The target is a predicted metallophosphoesterase of the calcineurin superfamily, from Thermococcaceae.

Target sequence: MPAMLEFLRRKRLRRENEDEKALLHISDTPERAYPRIAQLIDELHPEYIVHTGDLVDNIKLERRPDLKPLYVGGVRKLARILKGSGAELYVVPGNEDDLEILKEYFEGSVVEPGTVVEIEGVKFALGHKPEEVARLDADFRLYGHNFEVIPGGLNGLRSINIVFLPSRRVVKIGYPPGTDTHRGYKLWRGL

Starting minibinder sequence: QSSDKPEVEIIDLEKGVIVNITDGGRRAIVIAPQNISDEQAIEIVYYYAPQFAGKIKEIEVVRR

Predicted starting complex, target first:
């Protein structure tokens, strides 16, 4: 039974043809999510990775700036995973991020919130907060931060999102158990 | 010609649930283990794809 579920999962991650590209979207990632992200990257080999902010979400740097050394350790871990993939990276700073640290580890991959990029002929609006992308003209609006829903949006807090291109097929994969609890969101649903 | 409609698929590894949303967001097929109730399956669909909550006309749950 677990083997059959794994087979079905792998089938959904397959490219429809050899020219199809994959974009991986993640957001508000606590360190406990990093192993699943690494495993998915190794399986999918995405050409593009977009992180829409709050890279070390188990650390609330805005309220606890004294925890910056731990935040740096988390950024270093995630940077090893994402840069090791060989994918083209887009990193949007979130409210819990330190911009200087992100630029140190990701350099030119750091993108200002509210930027529209064109990837494989498809327009992606990149932001952390939904309001940073909600009014931008784009095919997809990538964000995180909270549970809000916007038209044309992919919320990287709710799920890991994969966009295949040029088909625009979307696969959403759940984060590990307890991810939402570490963020303090979605305690009502019992899921 | 290129596809005009994105296909949305959902994978919840911990609950062992796979969802396929088709027909412009009007139909969902949920592949679920025996321990996931129909109500839980619906809640999983709406958690991952809340933009379709008002559009879905049919949810089919297939047990494994």
């Amino acid at each position: 039974m677990p083997a059959m579920l794994e087979f079905l999962r792998r089938k959904r991650l397959r490219r429809e043809n050899e020219d199809e590209k994959a974009l991986l979207h993640i957001s508000d990632t606590p360190e406990r999510a990093y192993p699943r992200i690494a495993q998915l990257i190794d399986e999918l080999h995405p050409e593009y990775i977009v992180h829409t902010g709050d890279l070390v979400d188990n650390i609330k740097l805005e309220r606890r700036p004294d925890l910056k050394p731990l935040y740096v350790g988390g950024v270093r871990k995630l940077a090893r995973i994402l840069k090791g993939s060989g994918a083209e990276l887009y990193v949007v700073p979130g409210n819990e991020d330190d911009l200087e640290i992100l630029k140190e580890y990701f350099e030119g991959s750091v993108v200002e919130p509210g930027t529209v990029v064109e990837i494989e002929g498809v327009k992606f609006a990149l932001g952390h907060k939904p309001e940073e992308v909600a009014r931008l003209d784009a095919d997809f609006r990538l964000y995180g931060h909270n549970f809000e829903v916007i038209p044309g949006g992919l919320n990287g807090l709710r799920s890991i999102n994969i966009v295949f291109l040029p088909s625009r097929r979307v696969v959403k994969i759940g984060y590990p158990p307890g991810t939402d609890t570490h963020r303090g969101y979605k305690l009502w649903r019992g899921l | 010609q290129s596809s005009d409609k994105p296909e949305v698929e959902i994978i919840d590894l911990e609950k062992g649930v796979i969802v396929n949303i088709t027909d412009g967001g009007r139909r969902a097929i949920v592949i679920a283990p025996q321990n996931i109730s129909d109500e839980q399956a619906i809640e999983i669909v709406y958690y991952y794809a809340p933009q379709f909550a008002g559009k879905i006309k049919e949810i089919e749950v297939v047990r494994r």

All structures and binding changes described here come from a computational model, and none has been observed experimentally.

With binder leucine 13 to proline, glutamate 14 to arginine and isoleucine 18 to serine in place, predicted binding is weaker than for the starting design, which remains the current lead. The model cannot place this candidate reliably. In the lead, Glu14 forms a salt bridge with target Arg36, so an arginine could be repelled, while serine would offer less than Ile18 to target Leu5 and Leu8.

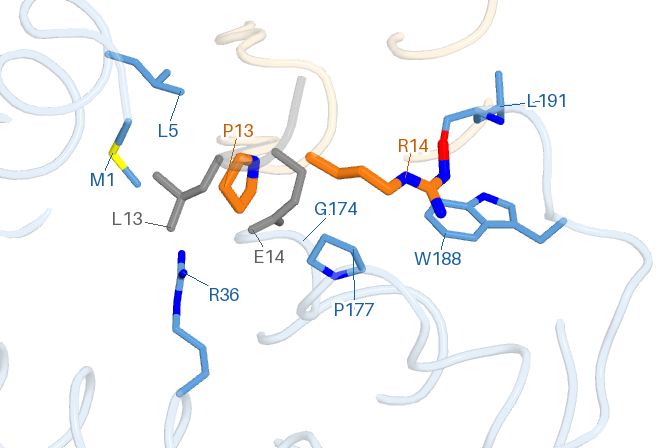
Glutamate 14 to arginine and leucine 13 to proline near target Arg36 and Pro177, with old side chains gray, new ones orange and target residues blue. In every panel, a dashed line is a polar contact in that particular model; a bond that most other predictions lack is treated as absent in the text.

When glutamate 7 to glutamine is introduced, the modelled complex is weaker, and its arrangement uncertain. Glu7, on the binder's first strand, hydrogen-bonds to target Val170 through backbone atoms that glutamine also has, so this contact does not explain the loss.

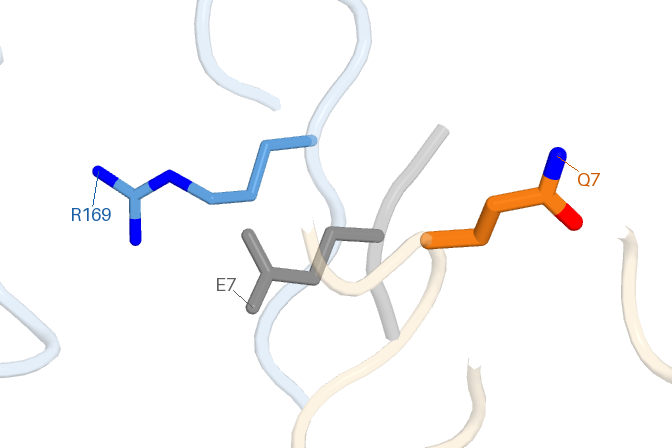
Glutamate 7 to glutamine, with target Arg169.

The candidate with glutamate 9 to arginine, lysine 15 to asparagine and glutamate 43 to asparagine has a predicted affinity that probably sinks below the current lead's. No dependable structure emerges. Glu9 forms salt bridges with target Arg12 and Arg169, where another positive charge would plausibly be unwelcome. The other replacements shorten side chains that rest against target Leu191.

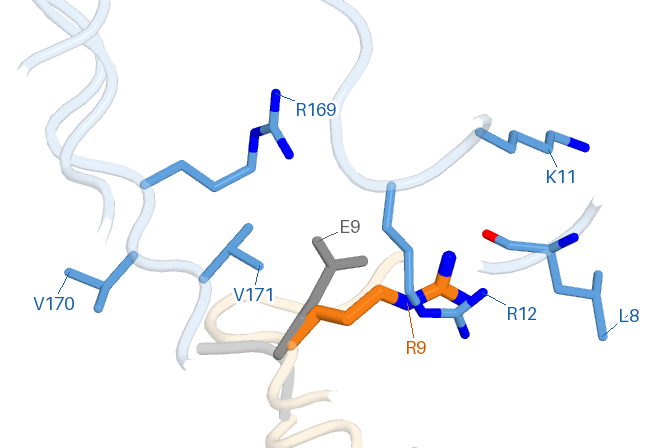
Glutamate 9 to arginine, laid onto the earlier design's pose, with target Arg12 and Arg169.

Carrying glutamate 7 to glutamine, glutamine 40 to glutamate and glutamate 43 to aspartate, the binder is essentially unchanged in predicted binding, and the lead stays. Gln7 loses the backbone bond to target Val170, while Asp43, on the binder's helix, trades contact with target Leu191 for a salt bridge to Arg189. These effects may cancel. Position 40 has no lasting contact before or after.

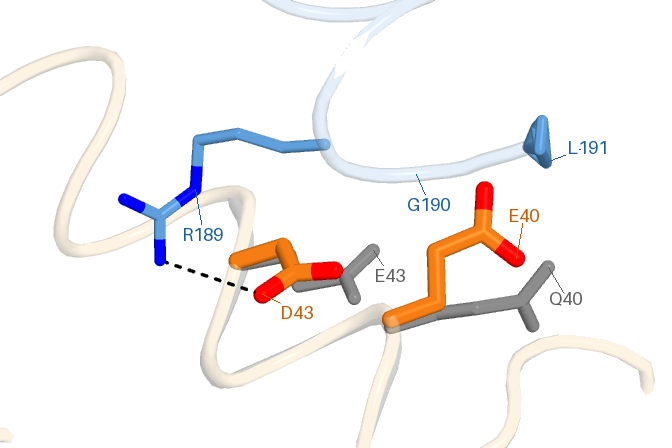
Glutamate 43 to aspartate and glutamine 40 to glutamate, with target Arg189 and Leu191.

With tyrosine 48 to glutamine and proline 50 to leucine, computed binding is weaker than for the current lead. In the lead, Tyr48 lies against target Ser159 and Gly174, and Pro50, just past the helix, against Val149 and Arg158. Losing either ring may spoil the fit, though the candidate has no trustworthy pose to check.

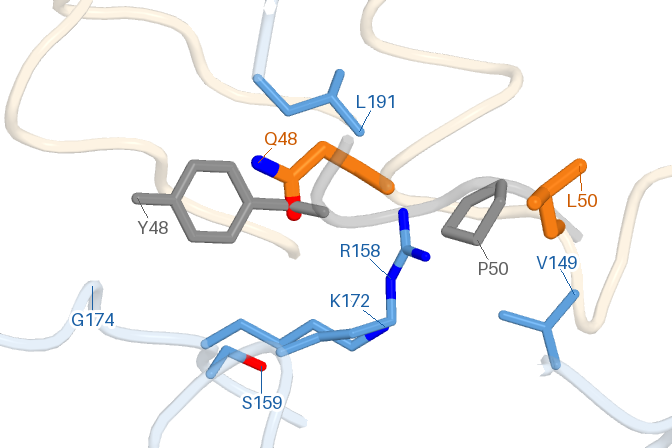
Tyrosine 48 to glutamine and proline 50 to leucine, with target Val149, Arg158, Ser159 and Gly174.

When isoleucine 44 to phenylalanine and tyrosine 47 to tryptophan are introduced, the predicted complex is weaker. Ile44 only grazes target Leu191, whereas Tyr47 sits against target Phe147 and Arg158. Enlarging both on one helix face might crowd the interface, but the binder's position is unresolved.

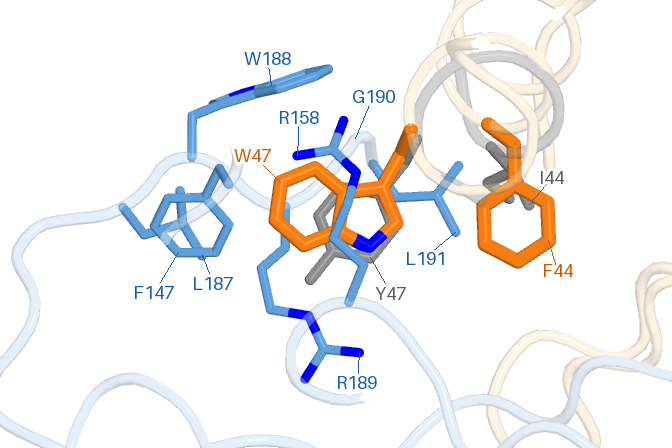
Isoleucine 44 to phenylalanine and tyrosine 47 to tryptophan, with target Phe147, Arg158 and Leu191.

Affinity is expected to fall below the current lead's with lysine 15 to arginine, tyrosine 48 to histidine and glutamine 51 to asparagine. Again the model finds no convincing placement. Histidine may cover target Ser159 and Gly174 less well than tyrosine, although the replacements cannot be judged separately.

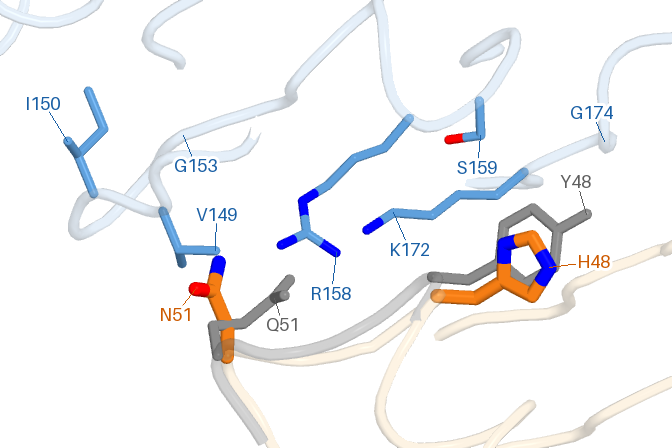
Tyrosine 48 to histidine and glutamine 51 to asparagine, with target Val149, Ser159, Lys172 and Gly174.

Carrying leucine 13 to isoleucine and isoleucine 44 to asparagine, the binder is impaired in predicted binding and has no settled pose. The lead's Leu13 rests on target Arg9 and Arg36. Different branching could disturb that fit, or polar Asn44 could suit the neighborhood of target Leu191 poorly.

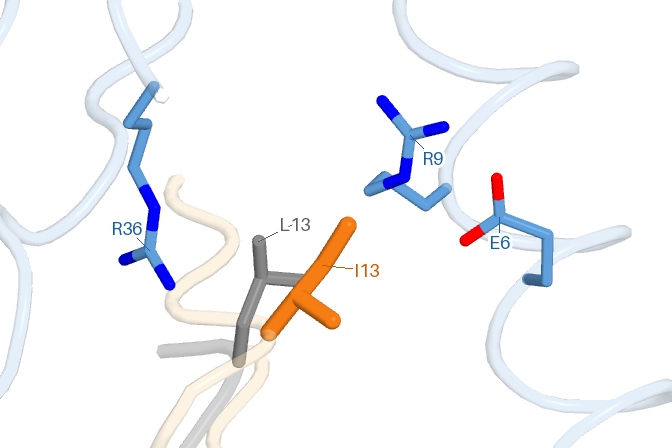
Leucine 13 to isoleucine, laid onto the earlier design's pose, with target Arg9 and Arg36.

With glutamate 14 to aspartate alone, predicted binding is stronger, and this candidate becomes the current lead. Asp14 keeps both the salt bridge to target Arg36 and the packing against Pro177. The contacts do not explain the gain, though a shorter side chain may give up less freedom in making the same bridge.

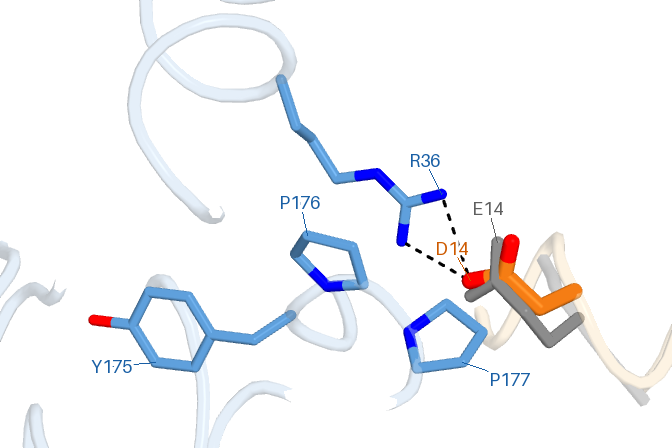
Glutamate 14 to aspartate, with target Arg36 and Pro177.

When isoleucine 10 to glutamine, leucine 13 to tyrosine and proline 50 to aspartate are introduced, the modelled complex is much weaker and poorly defined. Ile10 only brushes target Lys172, so likelier causes are the added bulk near target Arg9 or a charge replacing proline against target Val149.

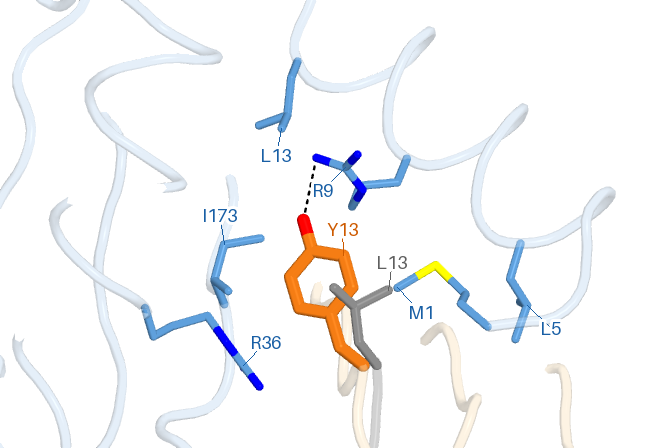
Leucine 13 to tyrosine, with target Arg9, Arg36 and Ile173.

The predicted affinity of the candidate with glutamate 9 to threonine and lysine 15 to leucine rises far above the current lead's, and it takes over. Thr9 gives up the salt bridges to target Arg12 and Arg169 but keeps its backbone bonds to Val170 and Lys172, and binder Glu7 now bonds to target Val170 too. Leu15 packs against target Trp188, where lysine had no stable partner. Threonine's preference for strands and the new hydrophobic contact may both help, despite some lost packing on target Arg9 and Arg12.

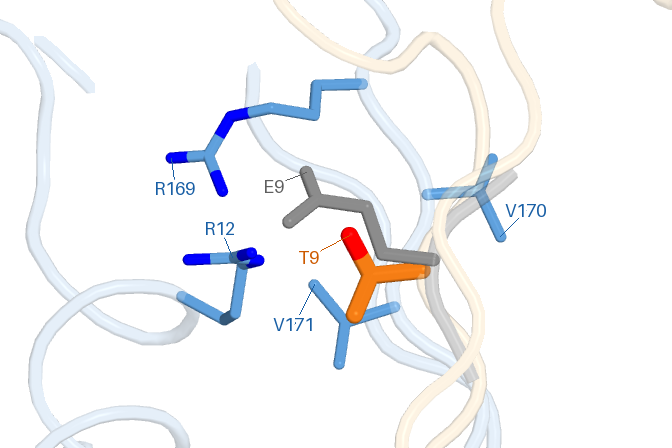
Glutamate 9 to threonine, with target Arg12, Arg169, Val170 and Val171.

Carrying aspartate 12 to phenylalanine, tyrosine 47 to glutamine and glutamine 51 to asparagine, the binder is severely impaired in computed binding and cannot be positioned reliably. The lead's Tyr47 nestles among target Phe147, Arg158, Tyr185 and Trp188. Losing its ring is the likeliest cause, since the other replaced residues make only glancing contact.

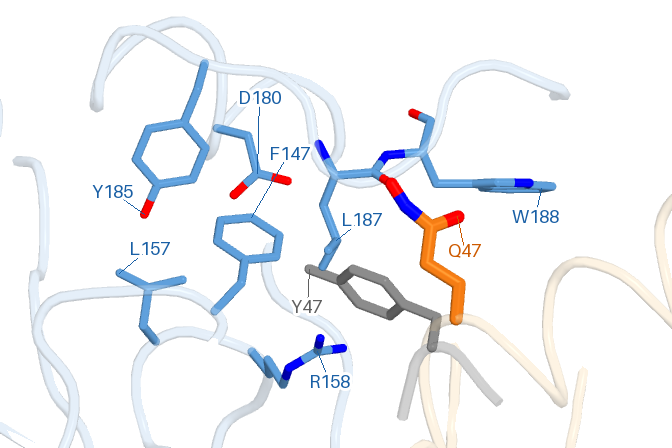
Tyrosine 47 to glutamine, with target Phe147, Arg158, Tyr185 and Trp188.

With proline 6 to arginine, isoleucine 29 to glutamate and isoleucine 44 to leucine, predicted binding is weaker than for the current lead. Ile44 packs against target Trp188, whereas Leu44 merely skims Leu187, and Arg6 loses proline's slight contact with target Arg169. Position 29 has no steady target contact, but a charge there might unsettle the binder's own fold.

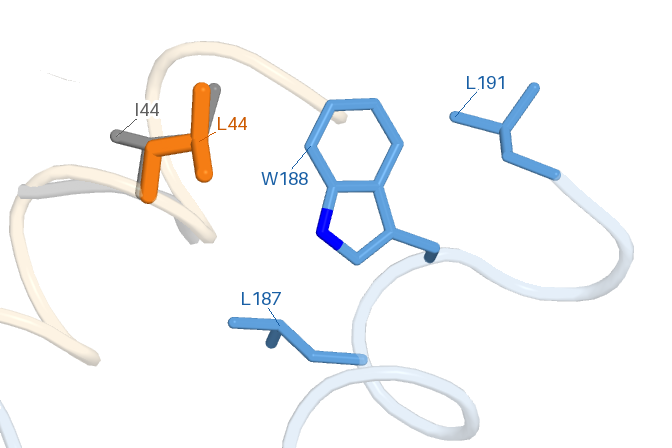
Isoleucine 44 to leucine, with target Leu187 and Trp188.

When tyrosine 47 to tryptophan and proline 50 to tryptophan are introduced, the predicted complex is much weaker. Trp47 adds a hydrogen bond to the backbone of target Arg158 but lacks tyrosine's contacts with Tyr185 and Trp188. Trp50 keeps target Val149 but loses Arg158, and binder Leu15 leaves target Trp188. Together, the large rings may keep the binder from seating fully.

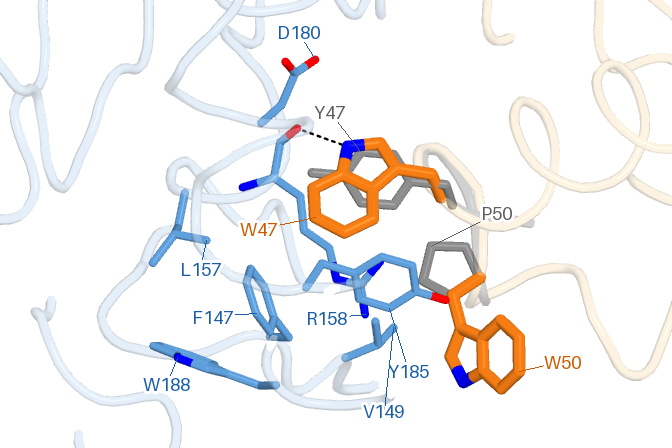
Tyrosine 47 and proline 50, each to tryptophan, with target Phe147, Val149, Arg158 and Trp188.

Expected affinity sinks far below the current lead's with lysine 5 to alanine, isoleucine 44 to aspartate and proline 50 to isoleucine. The binder shifts, and its Asp44 and Asp12 form salt bridges with target Arg189. These apparently cannot repay the lost packing of binder positions 44 and 15 on target Trp188, position 50 on Arg158 and position 5 on Glu16.

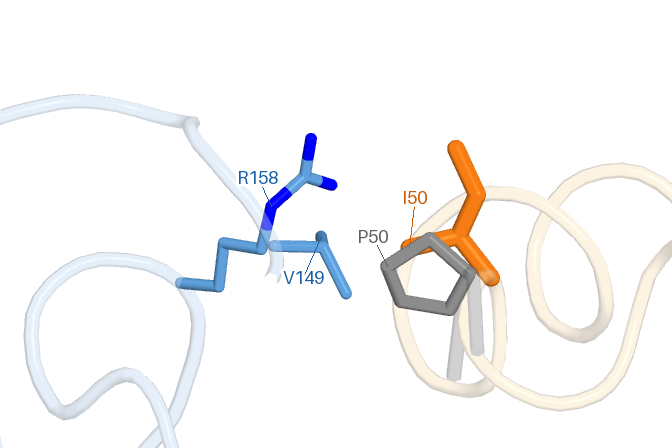
Proline 50 to isoleucine, with target Val149 and Arg158.

Carrying leucine 13 to proline, tyrosine 47 to tryptophan and glutamine 51 to aspartate, the binder is improved in predicted binding and becomes the current lead. With Pro50 and Ile44 intact, Trp47 keeps all of tyrosine's contacts and adds the hydrogen bond to target Arg158's backbone. Pro13 retains target Ile173 but releases Met1 and Arg36, and Asp51 remains peripheral. Both Trp47 and Pro13 appeared in losing candidates, so their value probably depends on the accompanying residues.

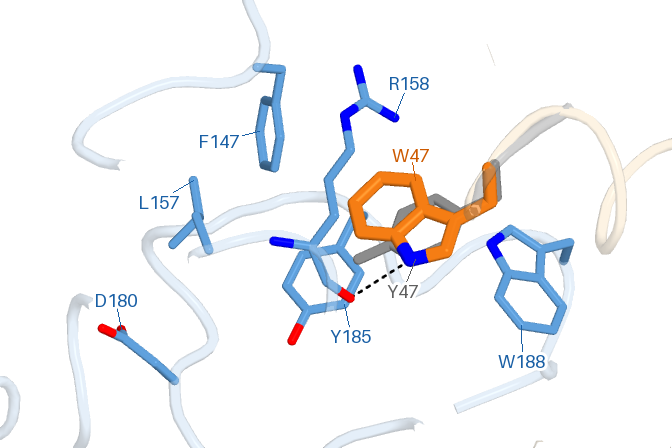
Tyrosine 47 to tryptophan, with target Phe147, Arg158, Tyr185 and Trp188.

With isoleucine 18 to leucine, threonine 22 to tyrosine and aspartate 51 to glutamate, predicted binding is stronger, and this candidate replaces the lead. The longer Glu51 reaches target Lys172 to form a salt bridge, a plausible source of the gain. Leu18 touches the target more lightly than Ile18 did, and Tyr22 makes no stable contact. As the binder shifts, Trp47 gains target Leu187 but loses its added hydrogen bond, and Thr9 leaves target Arg12.

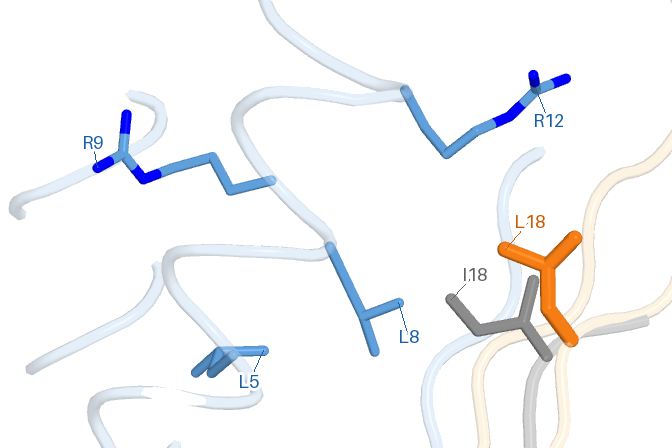
Isoleucine 18 to leucine, with target Leu5, Leu8, Arg9 and Arg12.

That candidate is the best overall, with a confidently modelled interface and predicted binding far stronger than at the start.

Final sequence: QSSDKPEVTIIDPDLGVLVNIYDGGRRAIVIAPQNISDEQAIEIVYWYAPEFAGKIKEIEVVRR

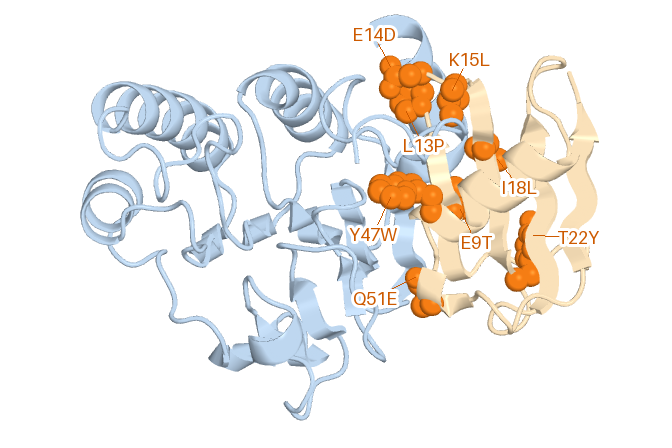
The whole final complex, with the target pale blue, the binder pale orange and side chains that differ from the start as orange spheres.

The predictions favor a binder whose first strand pairs, through the backbones of positions 7, 9 and 11, with target Val170, Lys172 and Gly174. Strand-friendly threonine serves at position 9, where salt bridges appear dispensable, and Ile11 adds hydrophobic packing on target Leu8 and Ile173. Around the helix, they favor a large aromatic at 47 against target Phe147 and Arg158, tyrosine at 48 over Ser159 and Gly174, and compact proline at 50 against Val149 and Arg158. Acids suit positions where they can reach a positive partner: aspartate at 14 for target Arg36 and glutamate at 51 for target Lys172. Leucine at 15 accompanies the large gain, although its contact with target Trp188 is not evident in the final complex.

The predictions disfavor arginine at 9 or 14, smaller polar residues at 47 or 48, and replacing Ile44 or Pro50. Each of these warnings comes from candidates with several replacements, so none is pinned to a single residue.